User: The target is the PIN domain nuclease of a Granulicella toxin-antitoxin system.

Target sequence: MKLLLDSNVLYWSVFDREKLTAKVRELLEADQNELFVSRASLWELSAKASRGGLAMPDSSIRFLLGRVEEIGITTLPIEMSYILKSETLPYHHSDPFDRLIVAQALEEGLTILTSDSDIPRYDAPVIWR

Starting antibody Fv, numbered sequentially along each chain: VH: QVQLVQSGAEVKKPGSSVKVSCKASGYNSPIPGIHWVRQAPGQGLEWMGVIYASYGRTDYNQRFKGRVTITADESTSTAYMELSSLRSEDTAVYYCARYSRRGVPFAYWGQGTLVTVSS VL: DIVMTQTPLSLSVTPGQPASISCRSSRSLQFSPTTNFLHWYLQKPGQSPQLLIYKASNRFIGVPDRFSGSGSGTDFTLKISRVEAEDVGVYYCSQDYTARRTFGQGTKLEIK

Predicted structure:
């Protein structure tokens, strides 16, 4: 499967795996799955870390980027097509990071790993349980 | 099975350079970061640096900065560590090591490469 | 740099008896309530290091259950409930809380 981790799932997969469901942990550990994270999610985490609102070693996503590579997660660039796609999504919530991630998953054929209650309202496939 | 296979032992003169290779096999995806750790005779373990080949990025232990260069060739799944301006204190076993796919630290180690620096 | 200090540096144990090794870090390695970036390795004579315990308390695959890790923050302990002859070697704690990884000085475990 091609799996797109949202920012919380990425953070928990690196730092606090007890917050993941058993299903998500199983999917992350299966070698046949391809793991992805959006640079939008990395930007969101960077912004939170720089404000002091998120614990991060060295207060920098530089550490996180090393861990992303070490655990086999591919970072995906933000393409203009995702931004344009996000404009056409139904307005289920206002979070621009979540809307961009949904657009990216639709364009790239990815399944989103997320605990968010609003993301499942879009057409992109979602797994939590 | 993940395997890290290193090049053979070397004997070098002071002031010269050595380049040790580490070939990774058993991966189903791009090679993850390859770390280098050395151990002088009768001494503990000392981290030297890492290459993250997919980012083209290296991090070095400041103690070795300027003398250590870590590179990788993704087409052959091989990482290299070059140590220049060798001194007798650089006599050590040099290991490559990596994390598991899910971030378990230094889950896999190469067999080690003895580098002897003598006049 | 995060300095890792092990005690004792040498340990001689009668087979079947317990052993305990302490590791202290110069800074907290606790990232979250459940995550400490502290790991334990064994280097048997003539071999490469091998992972025993990761993130303070998790046994790596194939590691016997007589090995256990505990602690948080700056103070960590590796315990062997019943030492066997195959347990001889040098034990290292290490941290990957920062980009620059560091190791303790090592604890040599001997039988007798």
């Amino acid at each position: 499967m091609k799996l797109l981790l949202d920012s919380n799932v990425l953070y928990w997969s690196v730092f606090d795996r007890e917050k993941l469901t058993a299903k998500v942990r199983e999917l992350l550990e299966a070698d046949q799955n391809e793991l992805f994270v959006s640079r939008a999610s990395l930007w969101e985490l960077s912004a939170k870390a720089s404000r002091g609102g998120l614990a991060m070693p060295d207060s920098s996503i530089r550490f996180l980027l090393g861990r992303v590579e070490e655990i086999g997660i591919t970072t995906l660039p933000i393409e203009m097509s995702y931004i344009l796609k996000s404009e056409t999504l139904p307005y289920h919530h206002s979070d621009p990071f979540d809307r961009l991630i949904v657009a990216q998953a639709l364009e790239e054929g990815l399944t989103i790993l997320t605990s968010d209650s609003d993301i499942p309202r879009y057409d992109a496939p979602v797994i939590w349980r | 099975q993940v395997q890290l296979v290193q090049s053979g032992a070397e004997v070098k003169k002071p002031g010269s350079s050595v380049k040790v290779s580490c070939k990774a096999s058993g991966y189903n995806s791009p090679i993850p970061g390859i770390h280098w750790v050395r151990q002088a005779p009768g001494q503990g373990l000392e981290w030297m640096g890492v290459i993250y080949a997919s980012y083209g990025r290296t991090d070095y232990n400041q103690r070795f900065k300027g003398r250590v260069t870590i590179t990788a060739d993704e087409s052959t799944s091989t990482a290299y560590m070059e140590l220049s301006s060798l001194r007798s204190e650089d006599t050590a076993v040099y290991y490559c090591a990596r994390y598991s796919r899910r971030g378990v630290p230094f889950a896999y180690w190469g067999q080690g490469t003895l580098v002897t620096v003598s006049s | 740099d995060i300095v890792m200090t092990q005690t004792p540096l040498s340990l001689s144990v009668t087979p079947g008896q317990p052993a305990s090794i302490s590791c202290r870090s110069s800074r907290s390695l606790q990232f979250s309530p459940t995550t400490n970036f502290l790991h334990w390795y064994l280097q048997k004579p003539g071999q490469s290091p091998q992972l025993l315990i990761y993130k303070a308390s998790n046994r790596f695959i194939g590691v016997p259950d007589r090995f256990s890790g505990s602690g948080s923050g700056t103070d960590f302990t590796l315990k062997i409930s019943r030492v066997e002859a195959e347990d001889v070697g040098v034990y290292y704690c290490s941290q990957d809380y920062t980009a620059r990884r560091t190791f303790g000085q090592g604890t040599k475990l001997e039988i007798k």

Advisor: All structures and binding outcomes here are computed, not measured.

User: What happens with heavy-chain Tyr52 to Phe and Tyr99 to Asp, plus light-chain Phe31 to Trp?

Advisor: The design ranks worse than the start, which remains the parent. Lacking a hydroxyl, Phe52 loses the hydrogen bond to target Glu70. Asp99 pairs with target Arg67 but puts negative charge beside Glu70. These costs may outweigh Trp31's new hydrogen bond to target Tyr11.

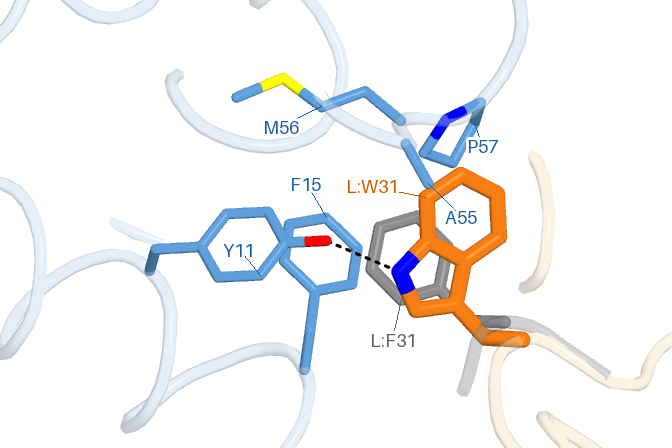
Light-chain Phe31 to Trp near target Tyr11, Phe15 and Pro57, with the old side chain gray, the new orange and target residues blue. Only one of the repeated predictions is pictured each time, with dashes for its possible hydrogen bonds; the text counts only contacts that most of the models share.

User: How about heavy-chain Tyr99 to Arg with light-chain Tyr97 to Arg?

Advisor: It ranks far lower. Tyr99 rests against target Glu70 in the parent, while Tyr97 grazes target Pro57 and Phe63. The variant has no reliable placement, so its contacts cannot explain the drop.

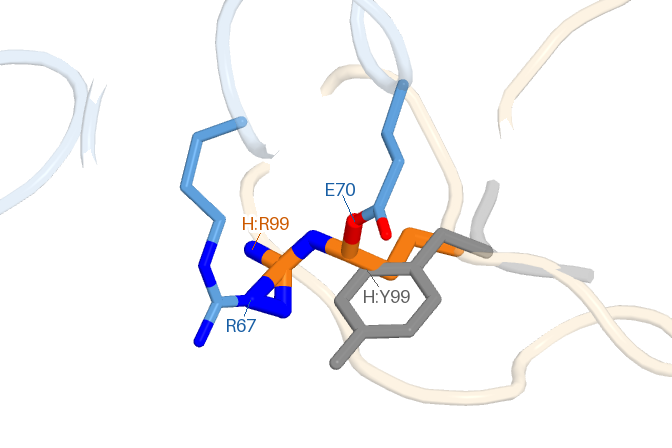
Heavy-chain Tyr99 to Arg, with target Arg67 and Glu70.

User: And heavy-chain Asp59 to Tyr with Arg101 to Asp?

Advisor: This is a much poorer predicted binder, and its position is uncertain. Asp59 only brushes target Arg62, but Arg101, in CDR-H3, forms a salt bridge with target Asp31. Reversing that charge plausibly turns attraction into repulsion.

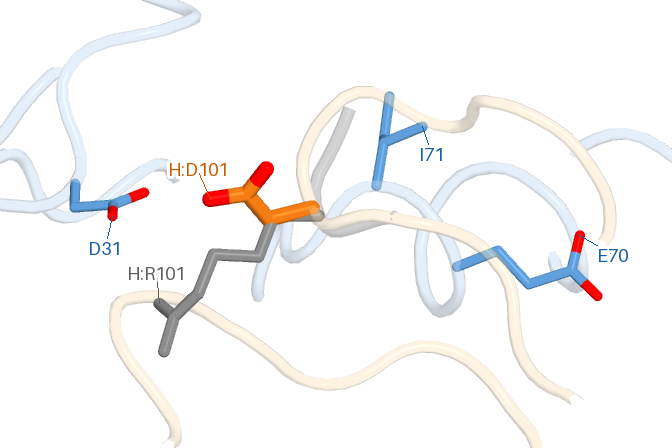
Heavy-chain Arg101 to Asp, overlaid on the parent's pose near target Asp31.

User: What about heavy-chain Ser54 to Asp, Tyr99 to Phe and Arg101 to Ile?

Advisor: Predicted affinity decreases sharply, and no dependable pose emerges. Isoleucine cannot keep the salt bridge to target Asp31, and Asp54 brings an acid where serine's backbone bonds to target Glu69. Either could contribute.

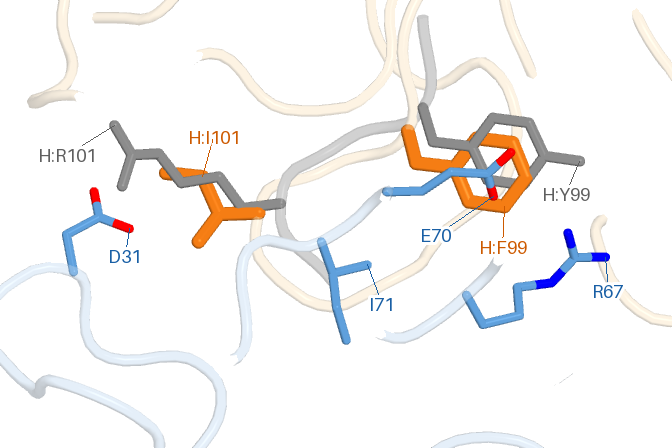
Heavy-chain Arg101 to Ile and Tyr99 to Phe, with target Asp31, Arg67 and Glu70.

User: Suppose heavy-chain Tyr52 goes to Trp, Tyr55 to Ser and Tyr99 to Glu?

Advisor: That ranks lower. Trp52 still bonds to target Glu70 but leaves Gly66. Ser55 trades ring contacts with target Glu69 and Thr75 for a hydrogen bond to Glu69. Glu99 pairs with target Arg67, yet may be repelled by Glu70.

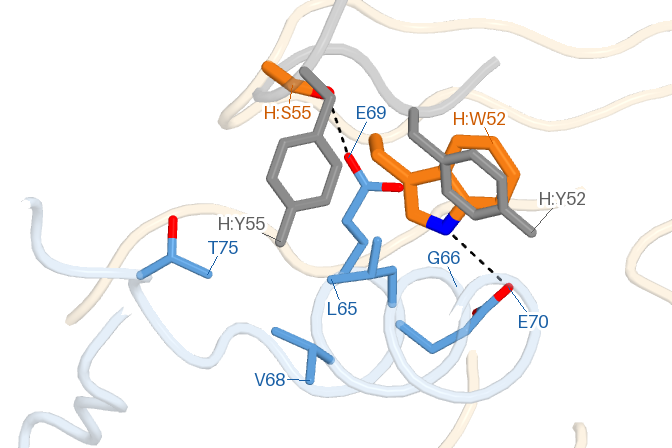
Heavy-chain Tyr52 to Trp and Tyr55 to Ser, with target Gly66, Glu69, Glu70 and Thr75.

User: What do heavy-chain Tyr55 to Phe and Arg102 to Lys do?

Advisor: Predicted affinity increases, making this the parent. The binder shifts, and Phe55 lies against target Val68 and Glu69, where a less polar ring may fit well. Lys102 retains the contact with target Glu29. Heavy-chain Arg101 gains a bond to target Ile71's backbone, while light-chain Thr35 loses one to target Phe15's.

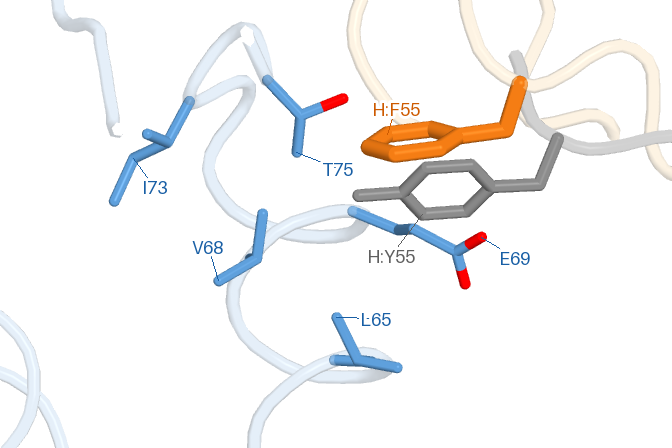
Heavy-chain Tyr55 to Phe, with target Val68, Glu69 and Thr75.

User: What of heavy-chain Tyr52 to Arg with Tyr99 to Phe?

Advisor: The design ranks worse, although Arg52 forms salt bridges with target Glu69 and Glu70, and Phe99 touches target Arg67 as well as Glu70. The contacts offer no clear explanation.

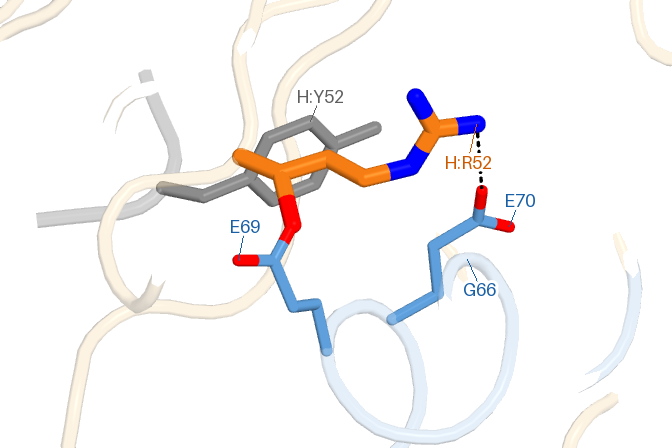
Heavy-chain Tyr52 to Arg, with target Gly66, Glu69 and Glu70.

User: And heavy-chain Arg57 to Met with light-chain Thr34 to His?

Advisor: It ranks about level, so the parent stays. In a shifted pose, Met57 exchanges a salt bridge to target Glu69 for contact with Arg62 and Leu65, and His34 reaches target Glu18. Gains and losses seem to cancel.

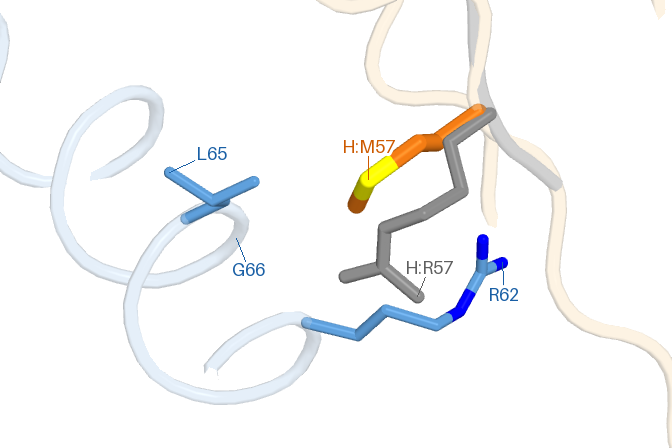
Heavy-chain Arg57 to Met near target Arg62 and Leu65, with the parent overlaid on the new pose.

User: How do heavy-chain Asn28 to Tyr and Arg57 to Tyr fare alongside light-chain Asp96 to Glu?

Advisor: By the model, binding is far less likely. Tyr28 loses the bond to target Gln32's backbone, and Tyr57 leaves target Glu69 for Arg62. The longer Glu96 keeps its salt bridge to target Arg67 but not its backbone bond. The pose moves, and light-chain Arg101 loses its salt bridge to target Glu70.

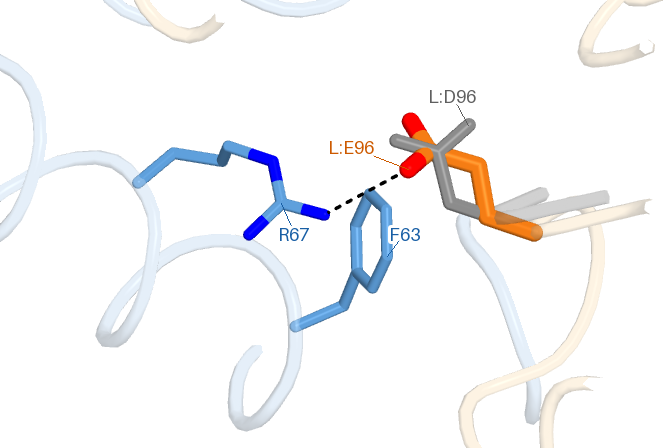
Light-chain Asp96 to Glu near target Phe63 and Arg67, with the parent overlaid on the new pose.

User: What follows from heavy-chain Pro32 to Arg and light-chain Phe37 to Tyr?

Advisor: This ranks higher and becomes the parent. Proline only skims the target, whereas the long, polar Arg32, in CDR-H1, lies along target Glu69 and hydrogen-bonds to Thr74 and the Ile73 backbone. Tyr37 keeps touching target Phe63. The added bonds may help, though the changes are not tested separately.

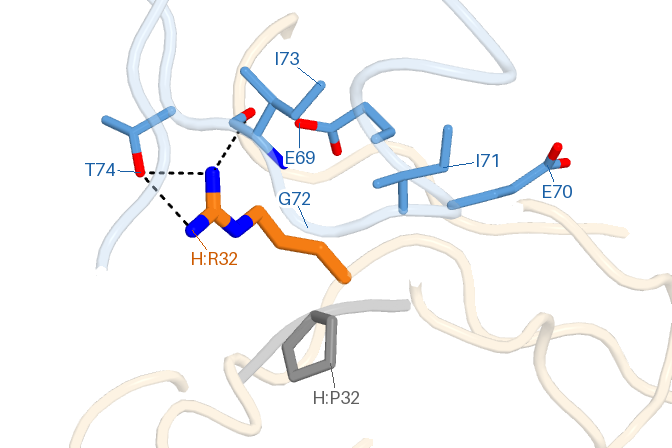
Heavy-chain Pro32 to Arg, with target Glu69, Ile73 and Thr74.

User: What about heavy-chain Ser54 to Trp, Tyr99 to Phe and Ala107 to Gly?

Advisor: It ranks much worse. Trp54 loses serine's side-chain bond to target Glu69, while Phe99 keeps its contacts and position 107 has no steady ones. Heavy-chain Arg32 and Arg98 lose bonds to target Thr74 and Glu70 respectively, perhaps through crowding.

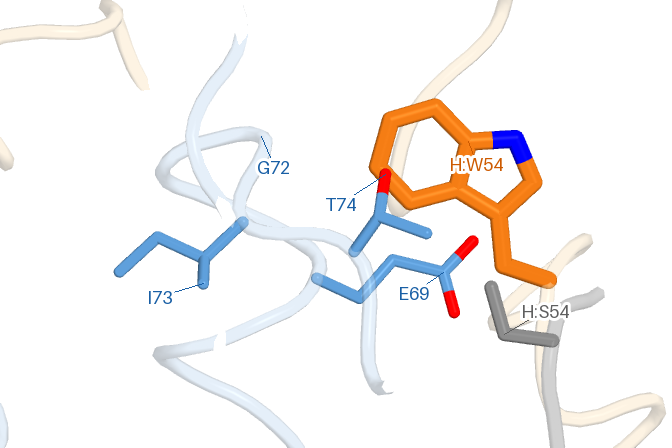
Heavy-chain Ser54 to Trp, with target Glu69, Ile73 and Thr74.

User: And heavy-chain Ser54 to Asn with light-chain Phe31 to Trp?

Advisor: Predicted affinity decreases. Asn54 trades the side-chain bond to target Glu69 for one to the Ile73 backbone, and heavy-chain Arg98 again lets go of target Glu70. Trp31 meets the same largely hydrophobic target patch as phenylalanine, so its bulk apparently adds little.

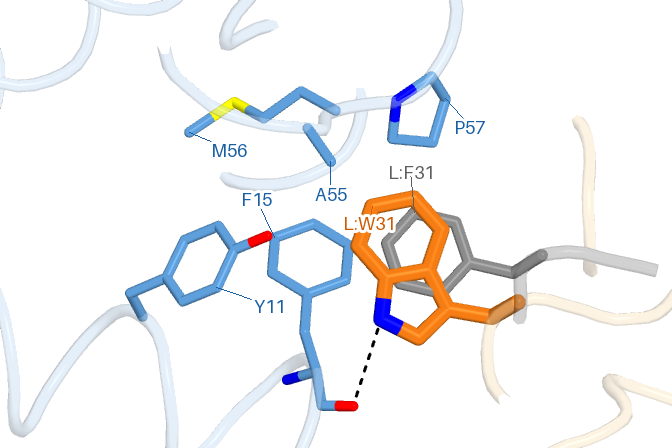
Light-chain Phe31 to Trp, with target Phe15, Ala55, Met56 and Pro57.

User: What happens with heavy-chain Asn28 to Trp and Gly103 to Lys?

Advisor: The result is a far poorer predicted binder, with no trustworthy pose. Asn28 lightly touches target Asp31 and Gln32, and Gly103 grazes target Ile71. Larger side chains may lack room there.

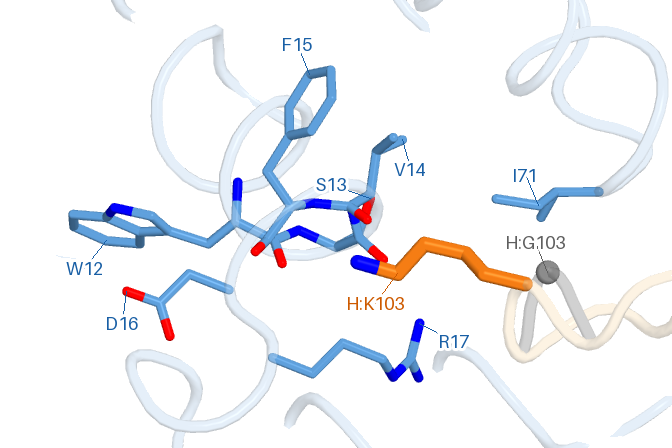
Heavy-chain Gly103 to Lys, overlaid on the parent's pose near target Val14, Arg17 and Ile71.

User: How about heavy-chain Tyr99 to Arg with light-chain Arg27 to Ser?

Advisor: It ranks lower. Position 27 has no stable target contact either way. Arg99 pairs with target Glu70 but sits close to Arg67. Between these opposite charges, either sign probably meets some repulsion.

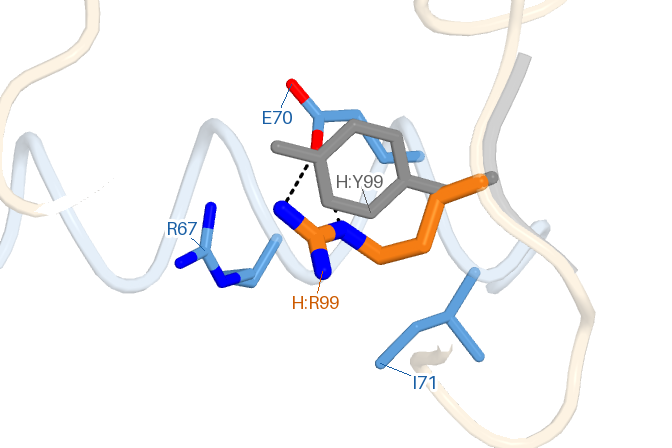
Heavy-chain Tyr99 to Arg, with target Arg67, Glu70 and Ile71.

User: And heavy-chain Ala53 to Ser and Thr58 to Asn, with light-chain Thr35 to Asn?

Advisor: This is a better predicted binder, and all three changes are kept. Ser53, in CDR-H2, adds a hydroxyl bond to target Glu69 alongside its backbone bond. Asn35 bonds to the backbone of target Phe15, which threonine only brushes. Position 58 makes no steady contact. Either new bond may contribute.

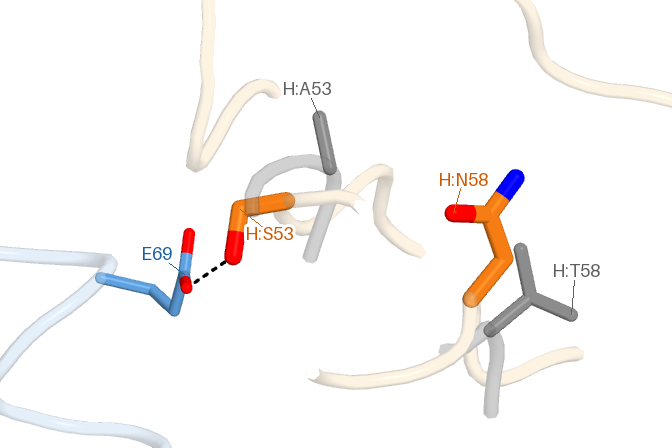
Heavy-chain Ala53 to Ser and Thr58 to Asn, with target Glu69.

User: Which design is best overall?

Advisor: That one, which ranks far above the start and has a confidently predicted interface: VH: QVQLVQSGAEVKKPGSSVKVSCKASGYNSPIRGIHWVRQAPGQGLEWMGVIYSSFGRNDYNQRFKGRVTITADESTSTAYMELSSLRSEDTAVYYCARYSRKGVPFAYWGQGTLVTVSS VL: DIVMTQTPLSLSVTPGQPASISCRSSRSLQFSPTNNYLHWYLQKPGQSPQLLIYKASNRFIGVPDRFSGSGSGTDFTLKISRVEAEDVGVYYCSQDYTARRTFGQGTKLEIK

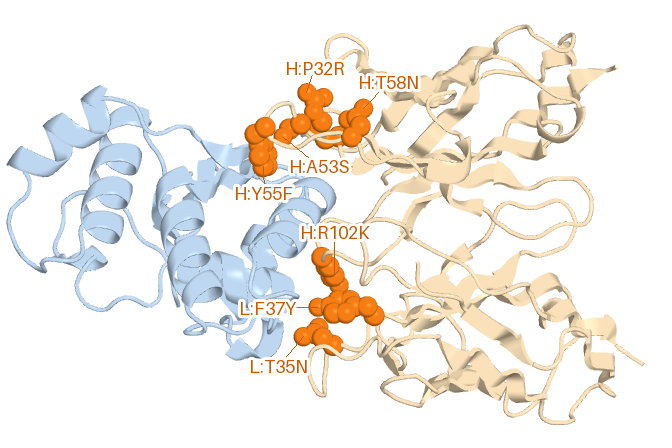
The final complex, target pale blue and binder pale orange, with changed side chains as orange spheres.

User: What does this target want from a binder?

Advisor: The predictions favor hydrogen-bond donors and complementary charges around the target helix bearing Arg67, Glu69 and Glu70. Heavy-chain His35, Tyr52 and Ser53 supply donors, while light-chain Asp96 and Arg101 supply salt bridges. Heavy-chain Arg101 pairs with target Asp31, and light-chain Asn35 bonds to target Phe15's backbone. Aromatic rings suit heavy-chain 55 and 99, and light-chain 31, 37 and 97, which cover the target's hydrophobic Phe15, Pro57 and Phe63.

On the heavy chain, the predictions discourage replacing Tyr52, Ser54, Tyr99 or Arg101, or enlarging residues 28 and 103; on the light chain, they discourage Trp31. Every trial combines changes, so these single-position lessons remain inferences.